Engineer: The target is a DUF2510 domain-containing protein from Pseudomonadota.

Target sequence: MNDCYSPHTGEHIRTDNPADWMGRAGTPAPDYDPTLASAFWRGGDWEVVEAQSPANSVPAVVSMRQARLALHAAGLLDAVSTAIESMSGVEGDAARIEWEYAQEIRRDWPVVVAVGGELGLSNDQLDALFQSASLM

Starting minibinder sequence: SIYEEILQKAQEAYRNAVEELQEAKKAGGEGMEEVREQLKIMLSELEYIAVKAAEEDEDAEEALRELLRQMERLRLMARRIYRILANQ

The two are predicted to dock like this:
């Protein structure tokens, strides 16, 4: 394994087969948790930078088709469906109607927050799902 | 434009990687790190190509800037989707 970097951003690339376009760092990359951070080559050393929220780029609305495709790709479609089916009260009634018939899902939709909370998803994770969905 | 084509390729790479992460998760999670690294490589290469193309096009500055912004969004979203699947 070699520790290389993206020439434009400096972002760490670990590969067995470095390409000619890749930057070559002079030192091994530090250990970091790729779910929480990235490492960047800054011309003489590595800098570990924690992940930032993409809140400014979160779409307000996606189609139901896009949302279901994103949830399927994330492995969450069955979990969301089950959570909606088990929700009680007027919130549950509304969620089931929206899930079955709505053509779009809004990021600020209270049911999105409620279902996300039931599944243990943070606002950052919900934002990421909407961003993924907008690309479907 | 070439920048729109590069963005479309980056978006396709992102979607394919998300599907591959899901498959790796279903198979017990083995290989998820490799999918993440491969996507980083693909996006970094597309970015390199875009930067090189813009060096030969003096009118490309705003198109390149917008492309790089969109590619940064893809990187951030990919990291978050990886976190979601890795913590399931």
């Amino acid at each position: 394994m070699n520790d290389c970097y993206s020439p434009h951003t400096g972002e760490h690339i670990r590969t067995d087969n470095p390409a000619d376009w890749m930057g070559r760092a002079g030192t091994p990359a530090p250990d970091y948790d790729p779910t929480l951070a990235s490492a960047f080559w800054r011309g003489g050393d590595w800098e570990v930078v924690e992940a930032q929220s993409p809140a400014n780029s979160v779409p307000a609305v996606v189609s139901m088709r896009q949302a279901r495709l994103a949830l399927h790709a994330a492995g969450l479609l069955d979990a969301v469906s089950t959570a909606i089916e088990s929700m009680s009260g007027v919130e549950g009634d509304a969620a089931r109607i929206e899930w079955e018939y709505a053509q779009e899902i809004r990021r600020d939709w209270p049911v999105v927050v409620a279902v996300g909370g039931e599944l243990g998803l943070s606002n950052d994770q919900l934002d990421a799902l909407f961003q993924s969905a907008s690309l479907m | 434009s070439i920048y729109e084509e590069i963005l479309q390729k980056a978006q396709e790479a992102y979607r394919n990687a998300v599907e591959e992460l899901q498959e790796a998760k279903k198979a017990g999670g083995e290989g998820m790190e490799e999918v993440r690294e491969q996507l980083k490589i693909m996006l970094s290469e597309l970015e390199y190509i875009a930067v090189k193309a813009a060096e030969e096009d003096e009118d490309a500055e705003e198109a390149l800037r917008e492309l790089l912004r969109q590619m940064e969004r893809l990187r951030l979203m990919a990291r978050r989707i990886y976190r979601i699947l890795a913590n399931q």

Analyst: All structures and binding outcomes here are computer predictions, not measurements.

Engineer: Should the binder mutation L68M go into affinity maturation?

Analyst: It is optional; predicted binding seems unaffected. Leucine on helix 3 rests against target H8, while methionine only grazes it, at no apparent cost. The starting design remains the template.

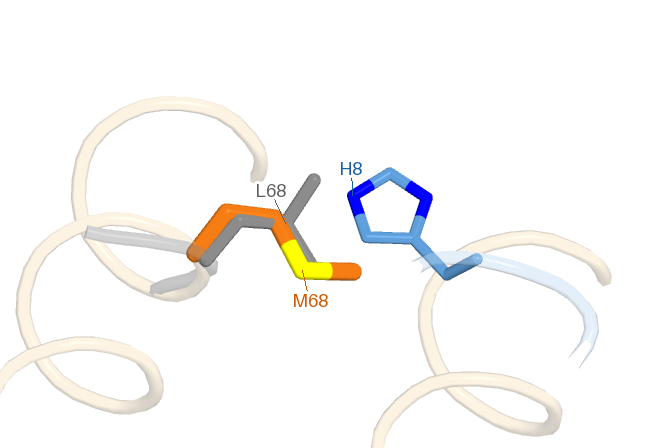
L68M beside target H8, with the old binder overlaid on the new pose, the old side chain gray, the new one orange and target residues blue. These views use one predicted model apiece and draw its polar contacts as dashes; the discussion ignores those that don't recur across predictions.

Engineer: What is the expected outcome of R73S, R75L, R80V and I84Y?

Analyst: Probably much weaker binding, so the template stays. On helix 3, R75 forms a salt bridge with target E11, R80 hydrogen-bonds to the target's Q52 backbone, and I84 meets target Q125. The mutant cannot be placed reliably, so losing the salt bridge is only one possible cause.

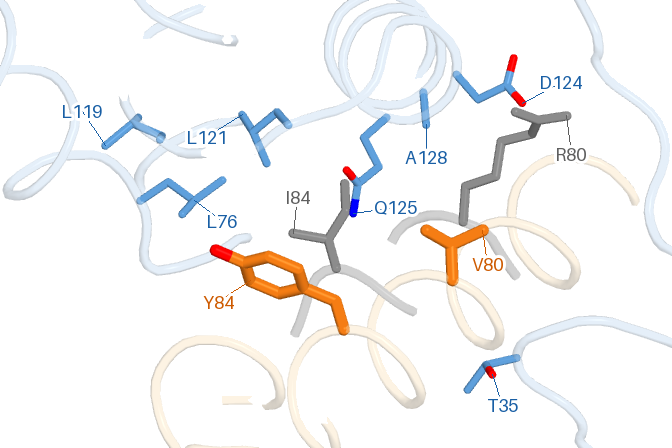
R80V and I84Y overlaid on the template's pose, near target L76, Q125 and A128.

Engineer: Good or bad for binding: Y48A?

Analyst: Bad, by prediction, so tyrosine stays. Its ring on helix 2 lies against target P7 and W21. The mutant's placement is uncertain, but alanine is presumably too small to cover those rings.

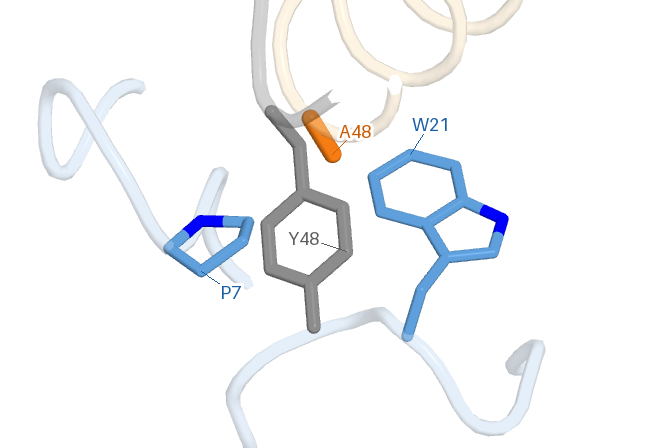
Y48A beside target P7 and W21.

Engineer: Does Y48E improve binding?

Analyst: No, predicted binding is far worse, and it is dropped. Again there is no dependable pose. Glutamate removes the ring and puts a charge by a nonpolar patch, which may explain why it fares worse than alanine.

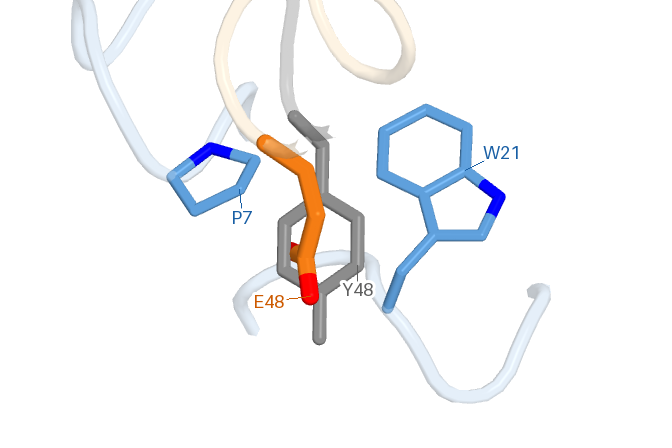
Y48E overlaid on the template's pose, beside target P7 and W21.

Engineer: Are Y14L, Q22K and R80V tolerated without loss of affinity?

Analyst: Yes, modelled affinity is about unchanged, though they are not adopted. On helix 1, L14 gives up tyrosine's contacts with target S132 and L135, and K22 trades a hydrogen bond to the target's H72 backbone for contact with its G75. V80 retains only target A128. The lost hydrogen bonds appear dispensable here.

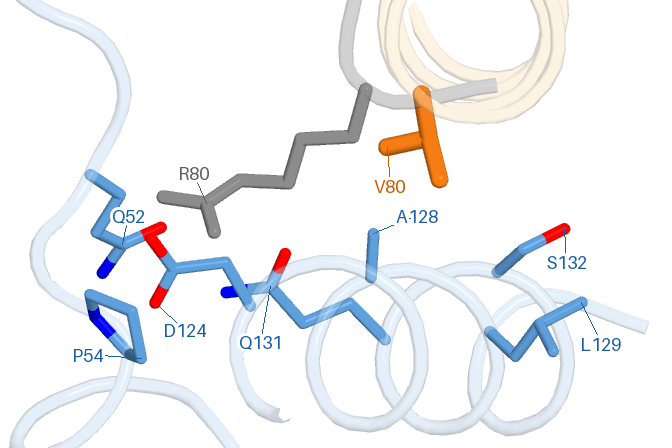
R80V near target Q52, P54 and A128.

Engineer: What verdict would you give I41V, R73K, I81L and Y82S?

Analyst: Neutral; computed binding is flat, and the template stays. The shorter V41 draws back from target I13, W21 and M22, and S82 loses target T35. L81 picks up target A74, perhaps compensating.

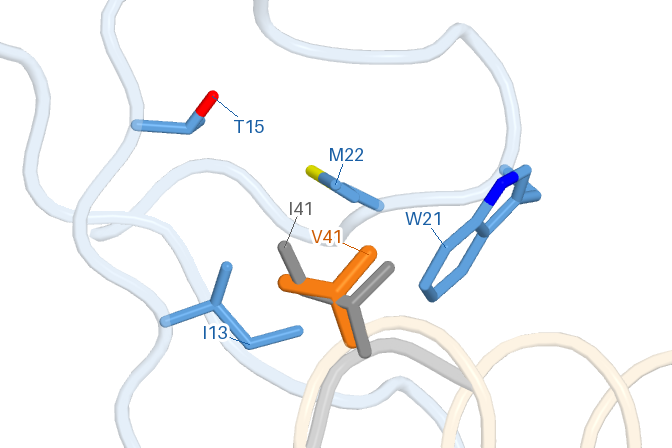
I41V near target I13, W21 and M22.

Engineer: Should Y14T, L68Q and R73N go into affinity maturation?

Analyst: They are optional; predicted binding seems unaffected. The binder shifts: T14 meets target V90 instead of S132 and L135, N73 reaches target P110, and Q68 leaves target H8. With no net gain, the template stays.

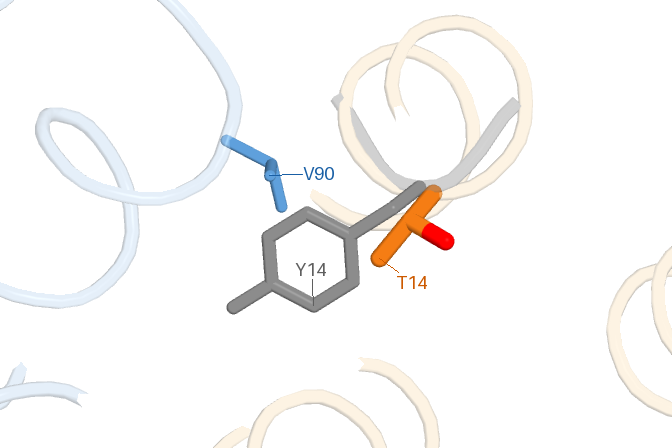
Y14T beside target V90, with the old binder overlaid on the new pose.

Engineer: What do you expect from Y48E, V51A, R75H and L85G?

Analyst: Probably diminished binding, so none is kept. The original side chains meet the target's P7 and W21, H8, E11 and A74, respectively, and glycine also tends to destabilize helices. Without a trustworthy pose, the loss cannot be apportioned.

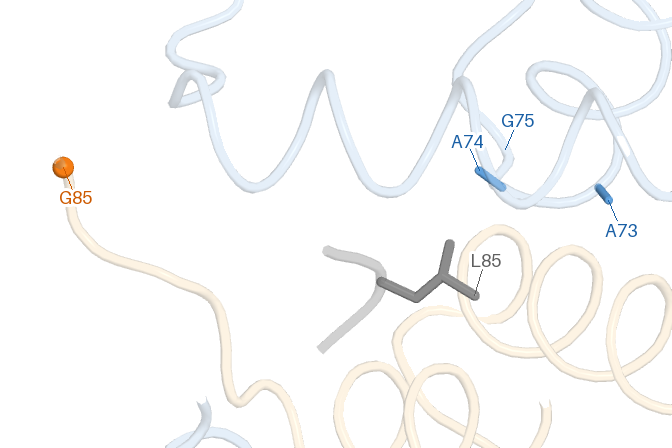
L85G overlaid on the template's pose, near target A73, A74 and G75.

Engineer: Good or bad for binding: S44L?

Analyst: Good, by prediction, and this mutant becomes the template. Serine on helix 2 touches target W21, whereas leucine lies against target E11 and I13. Its larger nonpolar surface probably outweighs losses nearby, including binder I41's contacts with target W21 and M22.

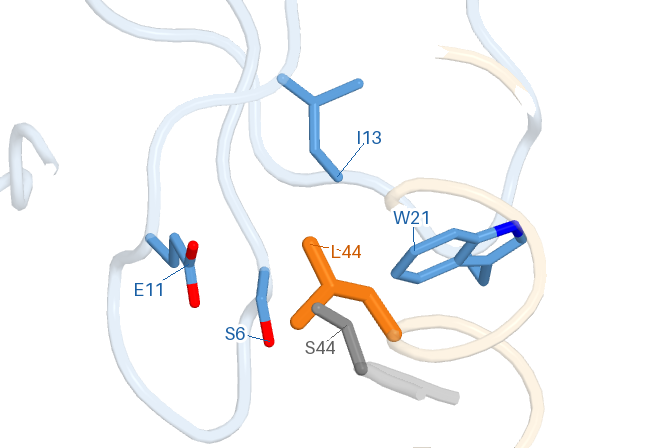
S44L among target S6, E11, I13 and W21.

Engineer: Do R73S, M77Q, R79K and I84L improve binding?

Analyst: No, modelled binding worsens, and they are dropped. S73 loses target L135, and Q77 exchanges target L135 and M136 for Q131. K79 gains hydrogen bonds to target P34, A37 and S38, but these may not repay the lost hydrophobic contact.

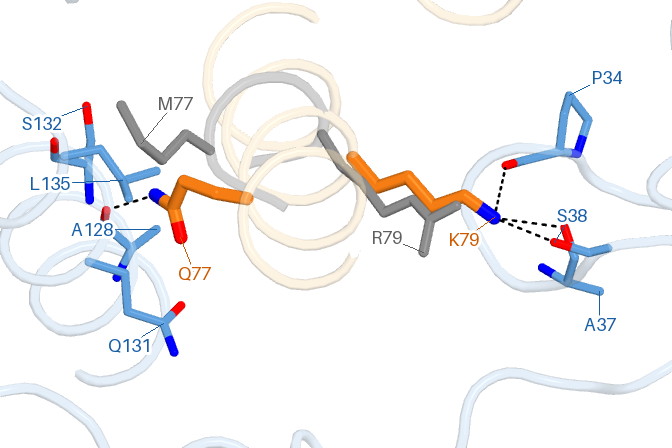
R79K and M77Q near target P34, S38, Q131 and L135.

Engineer: Are E45F, E47S, R79L and R80L tolerated without loss of affinity?

Analyst: Yes, and predicted affinity even improves greatly, making this the template. F45 puts an aromatic ring instead of a charge against target W21. L80 loses a hydrogen bond to target Q131 but lies along the target helix at A128, Q131 and S132. S47 and L79 make only faint contact. Replacing charges with nonpolar surface plausibly helps, though this mutant cannot separate the contributions.

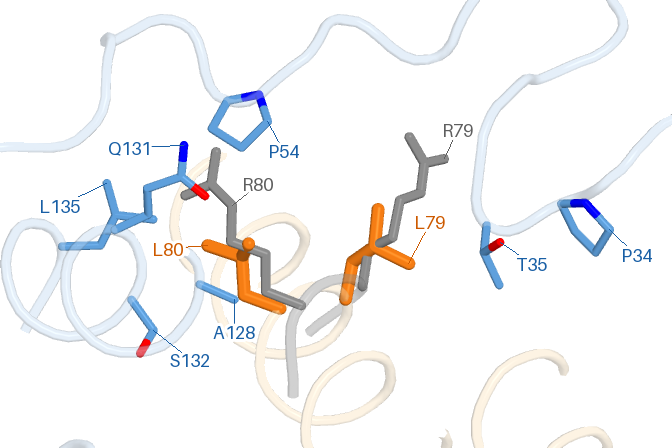
R80L and R79L near target P34, T35, A128, Q131 and S132.

Engineer: What is your verdict on Y48W, I84L and N87D?

Analyst: Favourable; computed binding goes up, and all three enter the template. W48 keeps target P7 and W21, L84 nestles among target A74, Q125, A128 and L129 much as isoleucine does, and D87 largely releases target Q125. These contacts do not clearly explain the gain.

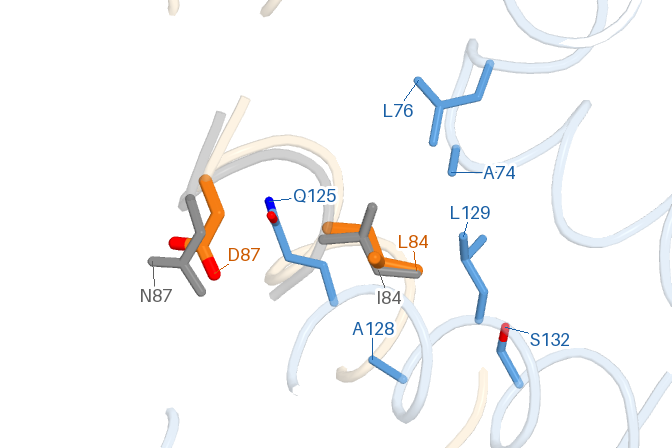
I84L and N87D near target A74, Q125, A128 and L129.

Engineer: Should the reversal W48Y go into affinity maturation?

Analyst: It is optional; predicted binding seems unaffected, so W48 stays. Either ring covers target P7 and W21, suggesting that the preceding gain comes from I84L, N87D or both.

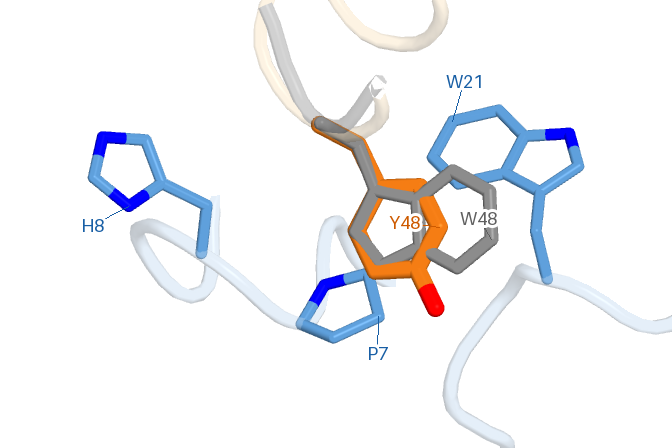
W48Y beside target P7, H8 and W21.

Engineer: What is the expected outcome of Q22L, D87H and Q88M?

Analyst: Probably weaker binding, so the template stays. Q22 hydrogen-bonds to the target backbone at H72 and A73, as the terminal Q88 does at A74. Their nonpolar replacements cannot, and binder L84 also loses target A74 and A128. Either loss may matter, despite a new backbone hydrogen bond from H87 to target Q125.

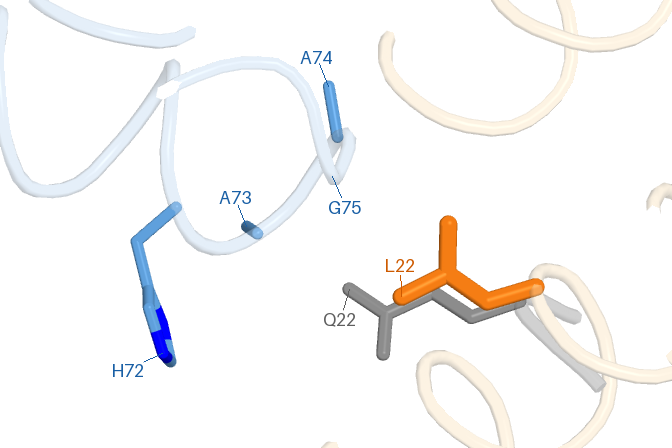
Q22L beside target H72, A73, A74 and G75.

Engineer: Good or bad for binding: R75W, M77V and I81L?

Analyst: Very bad, by prediction, and none is kept. W75 loses the salt bridge to target E11. V77, a poorer helix former, loses target M136 while gaining Q131 and S132. L81 adds target A74 and also appears in an earlier neutral mutant, so the other two are likelier causes.

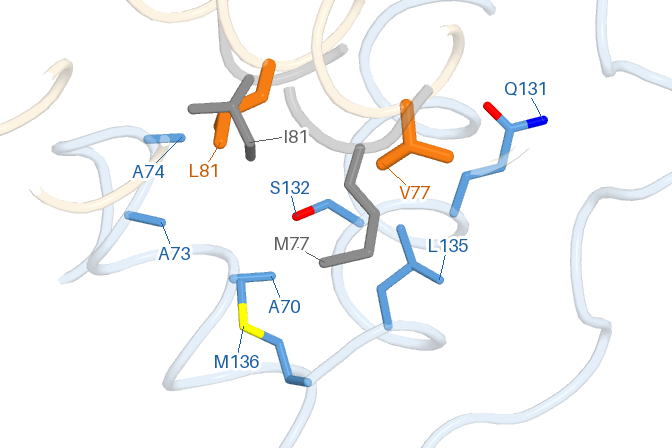
M77V and I81L near target A73, A74, Q131, L135 and M136.

Engineer: Does F45I improve binding?

Analyst: No, modelled binding gets worse, so F45 stays. Isoleucine still touches target W21, but binder L44 loses target E11. A flat ring probably suits the tryptophan better than a branched side chain does.

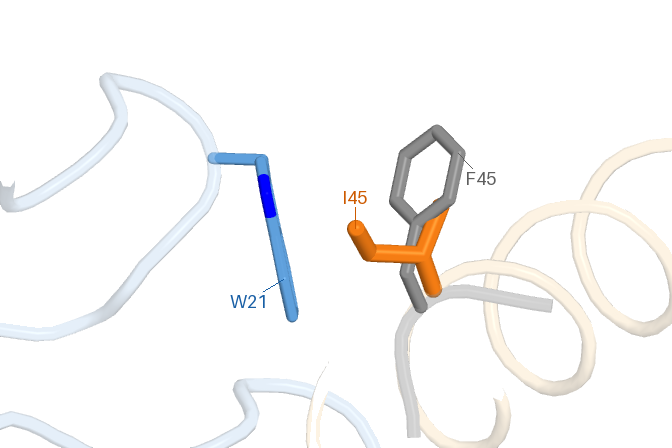
F45I beside target W21.

Engineer: Which design ranks highest overall?

Analyst: The template carrying S44L, E45F, E47S, Y48W, R79L, R80L, I84L and N87D. It is predicted to bind far better than the start, with a confidently modelled interface.

Its sequence: SIYEEILQKAQEAYRNAVEELQEAKKAGGEGMEEVREQLKIMLLFLSWIAVKAAEEDEDAEEALRELLRQMERLRLMALLIYRLLADQ

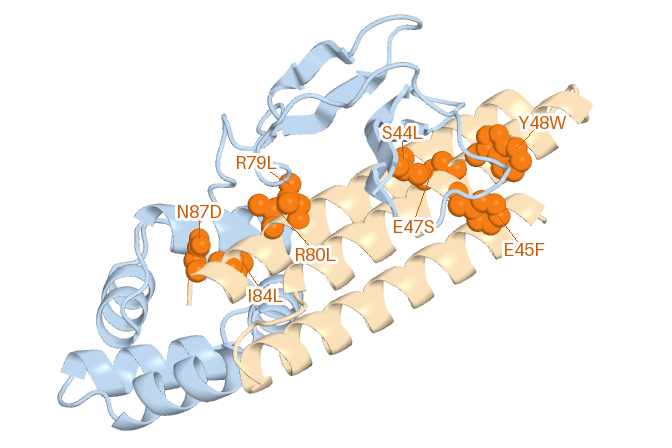
The whole final complex, with the target pale blue, the binder pale orange and side chains that differ from the start as orange spheres.

Engineer: What does this target want from a binder?

Analyst: On binder helix 2, the predictions favour leucine at 44 against target E11 and I13, phenylalanine at 45 against target W21, and tyrosine or tryptophan at 48 over target P7 and W21. Single mutations support these choices, and argue against serine at 44, isoleucine at 45, and alanine or especially glutamate at 48.

The remaining preferences come from combined mutations and are less certain. On helix 3, the predictions favour leucines at 80 and 84 around target A128, methionine at 77 against target L135 and M136, and arginine at 75 paired with target E11. Glutamines at 22 and 88 suit the target backbone from H72 to A74, although a mutant with K22 is tolerated. Replacing binder R75 or M77 looks best avoided, since every mutant that does so has weaker predicted binding.